# Mutating a nanobody against the methionine-rich face of CusF

A methionine on one strand of CusF is the most distinctive residue of this site, with three side chains from the starting nanobody's CDR3 gathered around it. The target is the Cu/Ag efflux protein CusF from Roseiarcus, possibly just one domain of it.

Target sequence: MRRLRPVAMAIVALGLATSLAGGQEATSGIFAGHGRVEAVAPGTGALTIVHDDIEGFMPAMEMMYKVKTPDLSRDLRPGDAIDFKIDASTYTVIQVTRVLGAK

Starting nanobody: QVQLVESGGGLAKPGGSLRLSCVATGTVSNIFLMGWYRQAPGKDRELVAEIFGRSRINYADSVKGRFTISRDDAKNAVYLQMSDLKSEDTAVYYCNIRMQSLVGGILDIGGYWGQGTRVTVSS

A model of the two together, with the target as the first chain:
């Protein structure tokens, strides 16, 4: 079994890993989500978010995400409701807005 | 540091049932994907069933209606109830999980495989 020059064979590309029937495939693109901050990691600002279903990317669940820059999460606190945008290929929040008055 | 232990394989007759179990032990954190794969002799490993998040379940077409996947978060376990077994279900079955961990502010995502449990269906 060759390693499939992983990449080369690959396909890809678009590759969405279609060699496995019914399996989860790699996802790319920017997705919008809504959720509640569970934690903000010191230093990096990584966010733990309990969020709603993000169609095409991640079902409703608790997930940890990187932030593009630490200032995106600087003023967030556990319990804050947020709307956010995620780069699915890197699991990185690229925009976030606190939703005031929500719980 | 995470180990997956599969159990429940064995010999069955066509039409029979088996229940596979997989328990994750060690430094287990946020598991967001749990699944079962199988590999028959001379074939590529293929997805059998998976749970993505808490509720998004996929089955391979060849097992729909016969197999049921479930998870127990308190035990960090995933199960595969196999019913109406057929000779083409003969394979080594592997548990797979993907999880996140956050150590010192650094997010890591890991995938882990069990060593496999053999299922043989013969008339």
């Amino acid at each position: 079994m060759r390693r499939l020059r992983p990449v080369a064979m690959a396909i890809v590309a678009l590759g969405l890993a279609t060699s496995l029937a019914g399996g989860q495939e790699a996802t790319s693109g920017i997705f919008a989500g809504h959720g509640r901050v569970e934690a903000v990691a010191p230093g990096t600002g990584a966010l733990t978010i309990v969020h709603d279903d993000i169609e095409g990317f991640m079902p409703a669940m608790e997930m940890m995400y990187k932030v593009k820059t630490p200032d995106l999460s600087r003023d967030l606190r556990p319990g804050d409701a947020i709307d956010f945008k995620i780069d699915a290929s890197t699991y990185t929040v690229i925009q976030v807005t606190r939703v005031l008055g929500a719980k | 540091q995470v180990q997956l232990v599969e159990s429940g394989g064995g010999l069955a007759k066509p039409g029979g049932s088996l229940r596979l179990s997989c328990v994750a032990t060690g430094t287990v954190s946020n598991i967001f994907l749990m699944g079962w794969y199988r590999q028959a002799p001379g074939k590529d490993r293929e997805l059998v069933a998976e749970i993505f998040g808490r509720s998004r379940i996929n089955y391979a077409d060849s097992v729909k209606g016969r197999f049921t996947i479930s998870r127990d978060d308190a035990k960090n376990a995933v199960y595969l109830q196999m019913s109406d077994l057929k000779s083409e279900d003969t394979a080594v079955y592997y548990c797979n999980i993907r999880m996140q961990s956050l150590v010192g502010g650094i997010l890591d995502i890991g995938g882990y495989w069990g060593q496999g449990t053999r299922v043989t269906v013969s008339s």

Numbering is sequential along each chain, without an antibody scheme. The structures are all computed, and every verdict on binding is a prediction from a modeled interface, not a measurement.

That methionine is the target's M64, met by the binder's Q100, L102 and L107. Nearby, binder F32 in CDR1 rests on target M61 and M63, while F52 and R56 in CDR2 cover the target loop around P59. Each mutant is built on the current lead, initially the starting nanobody, and compared with it. Mutated positions always belong to the binder.

## Mutant 1

N to Y at position 30, with L to D at position 107, is predicted to be damaging. Binder N30 hydrogen-bonds to the backbone of target E62, and L107 lies against target M64, Y65 and K66. The mutant has no reliable pose. Putting a charge on that largely nonpolar patch is a plausible cause, though the pair cannot separate the two effects.

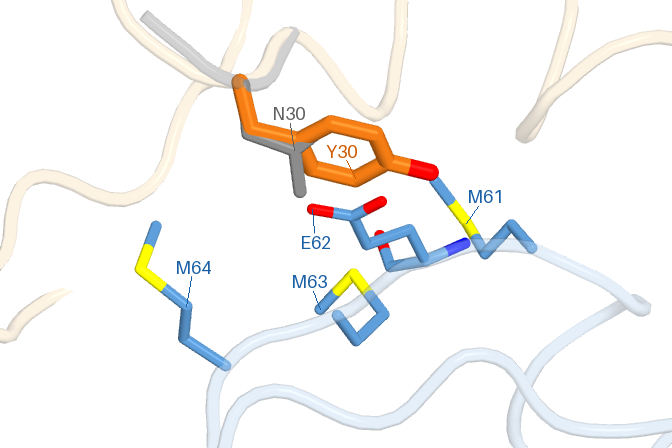
N to Y at position 30, overlaid on the earlier pose near target M61 to M64, with the old side chain gray, the new one orange and target residues blue. Dashes in these pictures mark polar contacts in a single prediction; a bond that most other predictions lack is treated as absent in the text.

## Mutant 2

The prediction for R to K at position 56 plus L to E at position 102 is damaging. In the current lead, R56 forms a salt bridge with target D53 and leans on P59, while L102 covers target M64. Lysine keeps the charge with less reach, and glutamate is a poor partner for methionine. Either could explain why the complex is no longer modeled convincingly.

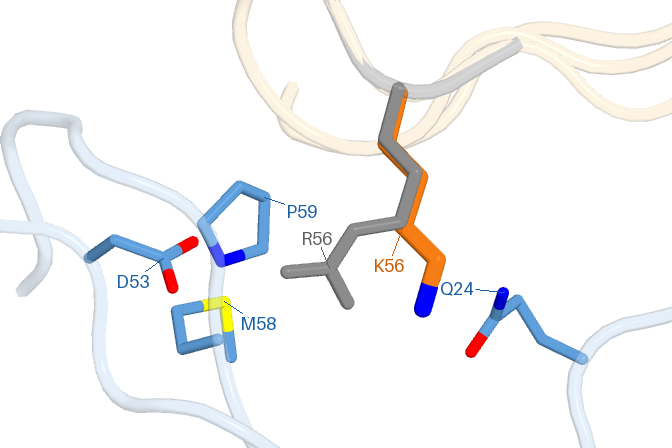
R to K at position 56, overlaid on the earlier pose near target D53, M58 and P59.

## Mutant 3

R to K at position 98 is predicted to be tolerated. Neither side chain at this CDR3 position makes lasting contact with the target, and the charge is preserved. The pose moves without a net gain, so the current lead stays.

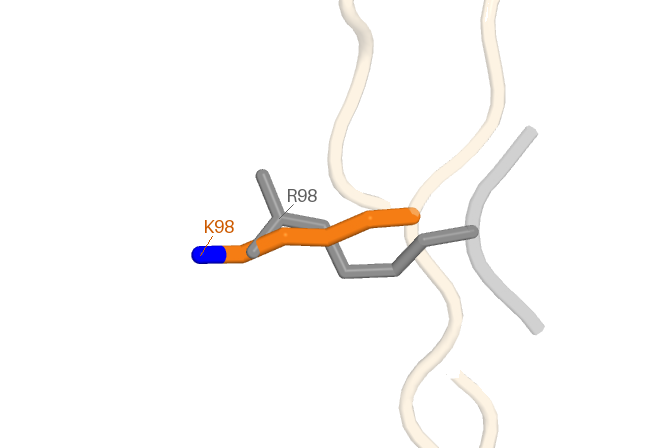
R to K at position 98, with no target residue close enough to draw.

## Mutant 4

L to Y at position 33 also comes out as tolerated in the prediction. This CDR1 leucine has no persistent target contact, and the tyrosine only grazes target Q24 in a shifted pose. There seems to be room for a ring but little for it to grip, and it is not kept.

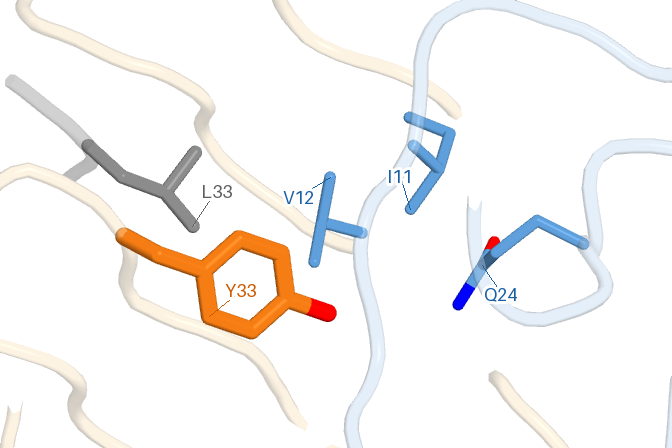
L to Y at position 33, with target I11, V12 and Q24.

## Mutant 5

Together, G to N at position 105 and I to L at position 109 are predicted to be damaging. Binder G105 makes a backbone hydrogen bond to target T44, and I109 sits against target Y91. No dependable pose emerges. Leucine branches differently from isoleucine and may fit the ring less well, but neither mutation is tested alone.

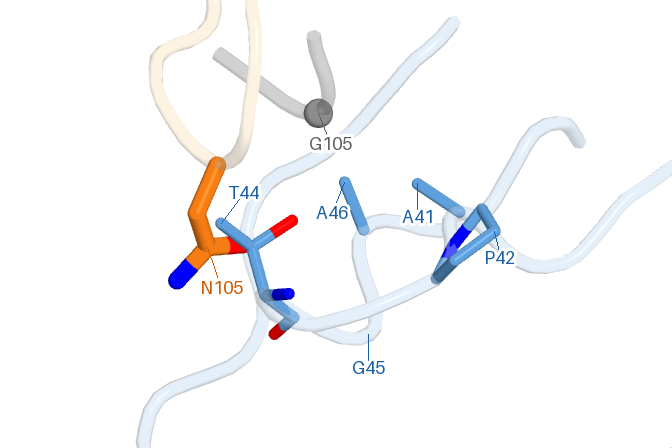
G to N at position 105, overlaid on the earlier pose near target A41, P42 and T44.

## Mutant 6

F to W at position 52 combined with Q to V at position 100 gives a damaging prediction. F52 normally contacts target M58 and P59, while Q100 lies along target M63 and M64 and hydrogen-bonds to the M64 backbone. The mutant's placement is uncertain. Tryptophan may crowd the loop, and valine has no side-chain group that can hydrogen-bond.

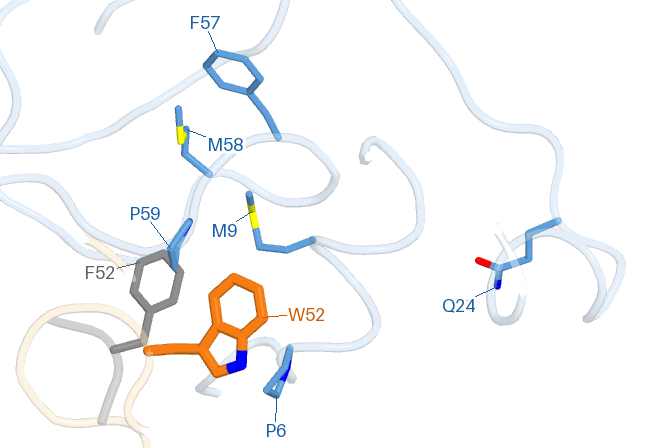
F to W at position 52, near target F57, M58 and P59.

## Mutant 7

R to V at position 56, paired with S to L at position 101, is predicted to be damaging. Valine cannot replace the salt bridge to target D53, and leucine adds bulk where binder S101 only brushes target M64. With no trustworthy pose, the missing charge is a suspect but is not isolated.

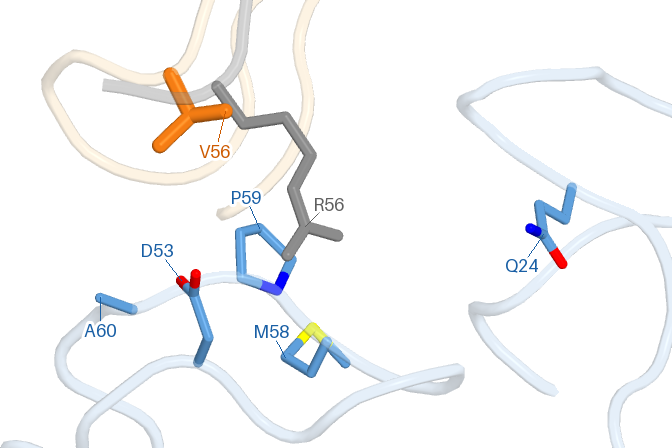
R to V at position 56, near target D53, M58 and P59.

## Mutant 8

For I to L at position 31 with E to P at position 50, the predicted effect is damaging, and the binder finds no clear placement. The old contacts explain little: I31 has no steady partner and E50 just skims target Q24. Proline may disturb the strand leading into CDR2, since it lacks a backbone NH.

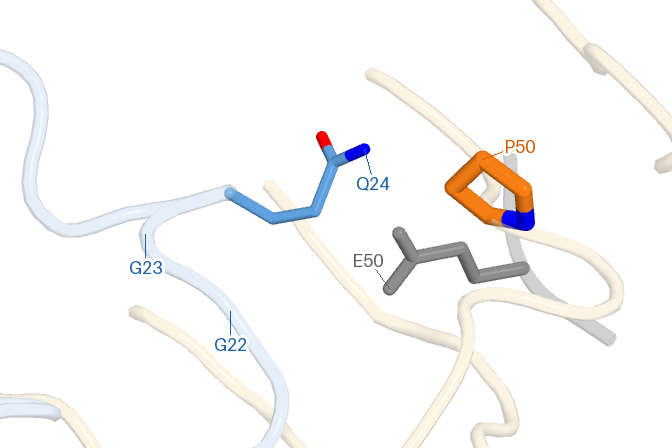
E to P at position 50, beside target G22, G23 and Q24.

## Mutant 9

R to L at position 56, on its own, is predicted to be damaging. Leucine could in principle lean on target P59, but it cannot pair with D53, and no credible pose remains. Because this is a single mutation, it is the clearest evidence that the arginine matters, probably through its salt bridge.

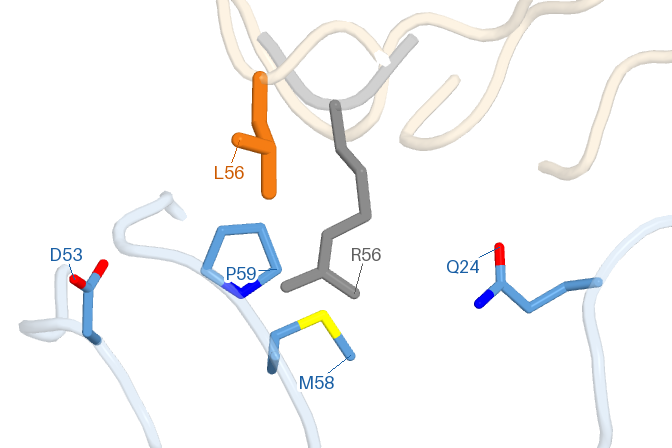
R to L at position 56, near target D53, M58 and P59.

## Mutant 10

N to Y at position 30 and N to P at position 58 are predicted to be tolerated as a pair. Y30 keeps the hydrogen bond to the backbone of target E62, and binder position 58 has no steady contact either way. The pose shifts, and binder F32 leaves target M61. The current lead is unchanged, but the tolerance of Y30 points toward D107 as the trouble in mutant 1.

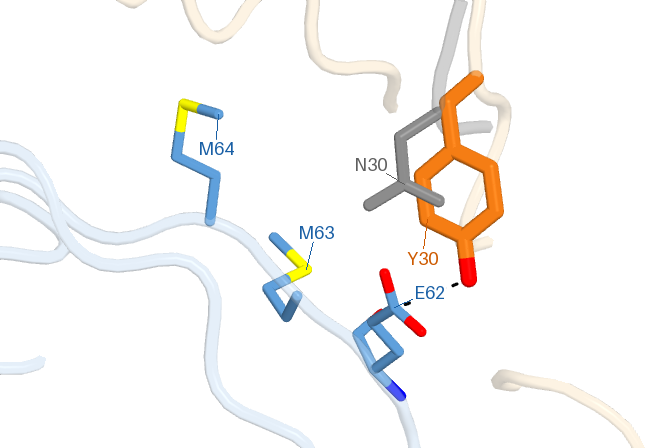
N to Y at position 30, with target E62, M63 and M64.

## Mutant 11

A damaging outcome is predicted for G to L at position 105. The glycine holds target T44 through a backbone hydrogen bond, whereas the leucine mutant cannot be placed with confidence. A bulky nonpolar side chain may sit badly against this target loop or bend CDR3 out of position.

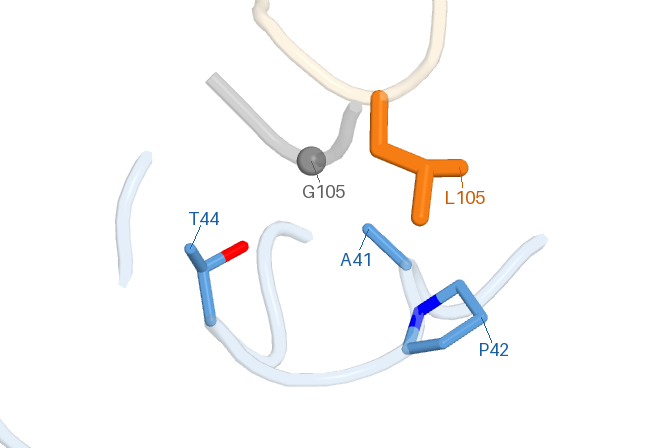
G to L at position 105, overlaid on the earlier pose near target A41, P42 and T44.

## Mutant 12

F to D at position 52 is predicted to be damaging. It replaces the ring on target M58 and P59 with a short, charged side chain, and the pose becomes unreliable. The likely reason is that a carboxylate gives up water there and gets no polar partner in return.

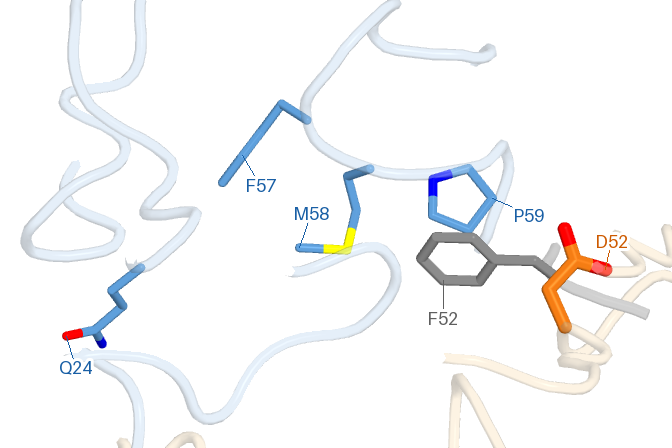
F to D at position 52, near target F57, M58 and P59.

## Mutant 13

F to V at position 52 with G to N at position 105 is predicted to be strongly advantageous. V52 still contacts target M58 and P59. N105 retains the backbone hydrogen bond to target T44 and adds packing against A41 and P42.

The pose shifts too. Binder F32 trades target M61 for Y91, R56 gains target M58, R98 hydrogen-bonds to target Y91, and N30 loses its bond to target E62. The smaller valine may let the binder settle differently, though neither mutation can claim sole credit. N105 was also in mutant 5, so its context evidently matters. Both mutations enter the current lead.

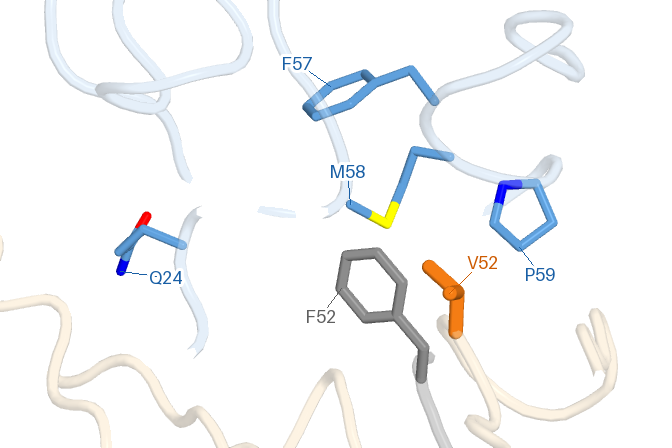
F to V at position 52, with target F57, M58 and P59.

## Mutant 14

On this background, R to K at position 98 is predicted to be advantageous, and it is carried forward. The arginine's hydrogen bond to target Y91 gives way to a glancing lysine contact, the pose shifts, and binder R56 lets go of target M58. Those losses do not explain the gain. The same mutation was neutral in mutant 3, so a neutral swap can be worth retesting once the pose has moved.

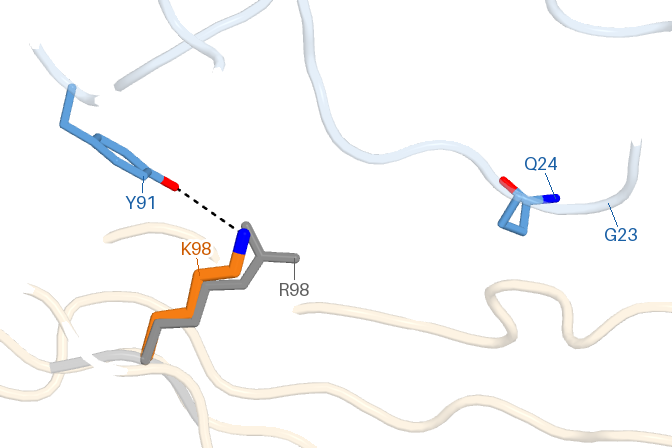
R to K at position 98, with target G23, Q24 and Y91.

## Mutant 15

Q to I at position 100 plus N to W at position 105 is predicted to be severely damaging, leaving no convincing pose. Isoleucine lacks the amide that Q100 can offer the backbone of target M64. Tryptophan is far larger than the asparagine nestled against target A41 and P42. Both echo mutants 6 and 11, but their shares are unknown.

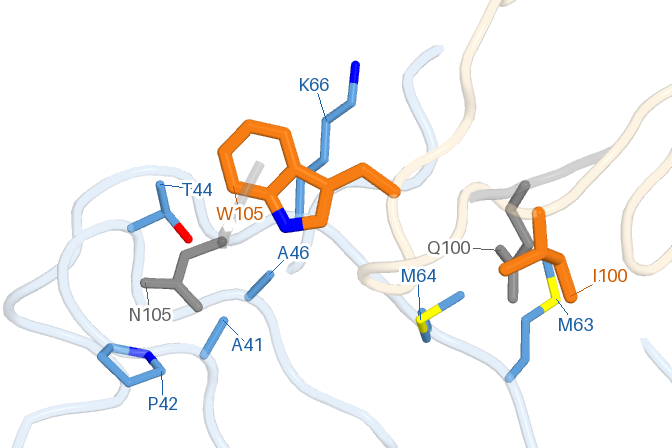
Q to I at position 100 and N to W at position 105, overlaid on the earlier pose near target A41, P42, T44, M63 and M64.

## Mutant 16

The prediction is that N to G at position 105 with G to D at position 111 is tolerated. Glycine keeps the backbone bond to target T44 and loses the packing on A41 and P42, while binder L102 picks up A41. Position 111 makes no steady contact before or after. The asparagine side chain therefore looks dispensable in this combination, which hints that V52 mattered more in mutant 13. The current lead stays.

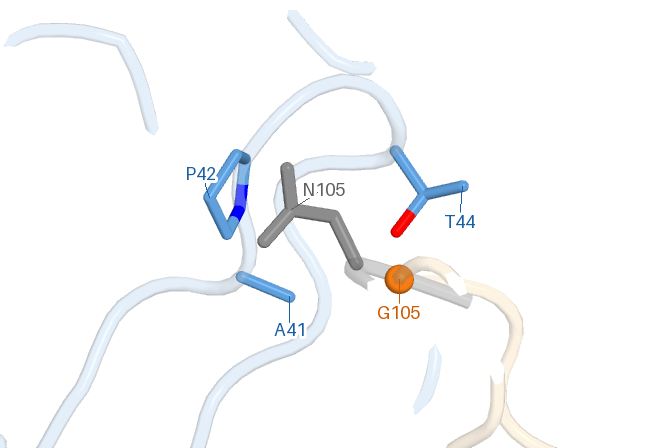
N to G at position 105, with target A41, P42 and T44.

## Mutant 17

S to D at position 55 together with G to D at position 111 is predicted to be advantageous, and both are kept. Neither position, in CDR2 and CDR3 respectively, holds a steady target contact before or after, and binder Q100 loses its packing on target M63. The contacts offer no explanation. Altered loop preferences or longer-range electrostatics are possible, and neither aspartate is tested alone.

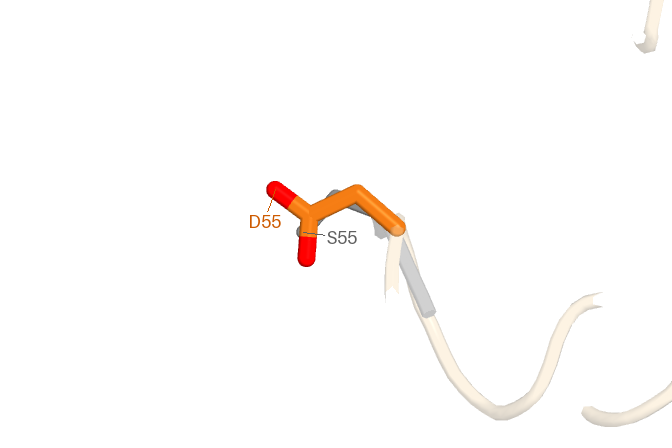
S to D at position 55, with no target residue close enough to draw.

## What this target wants

Mutant 17 is the best design overall, with a confidently modeled interface and a far better prediction than the start. It carries V52, D55, K98, N105 and D111.

Final nanobody: QVQLVESGGGLAKPGGSLRLSCVATGTVSNIFLMGWYRQAPGKDRELVAEIVGRDRINYADSVKGRFTISRDDAKNAVYLQMSDLKSEDTAVYYCNIKMQSLVGNILDIGDYWGQGTRVTVSS

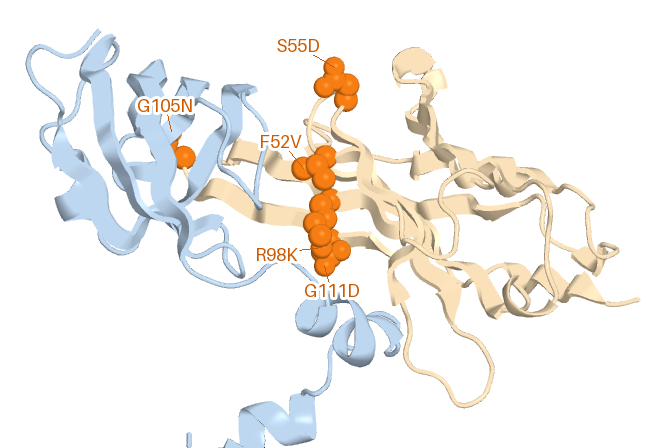
The final complex, with the target pale blue, the binder pale orange and side chains that differ from the start as orange spheres.

The predictions favor nonpolar cover for the target's methionines and nearby rings. Binder F32 lies on target M58, M63 and Y91, and a compact V52 on M58 and P59. In CDR3, L102 and L107 meet target M64, with L107 extending to Y65 and K66, while I109 rests on Y91.

Three polar anchors accompany that packing: binder R56 to target D53, Q100 to the backbone of target M64, and the backbone of position 105 to target T44. Position 105 appears to suit glycine or, in the right context, asparagine. At the margins, the predictions favor K98 and the D55 and D111 pair, for reasons the contacts leave open.

The clearest things to avoid are aspartate at 52, leucine at 105 and replacing R56 with a nonpolar residue. On weaker evidence from double mutants, the predictions also disfavor acids at 102 or 107, nonpolar replacements for Q100, tryptophan at 52 or 105, and proline at 50.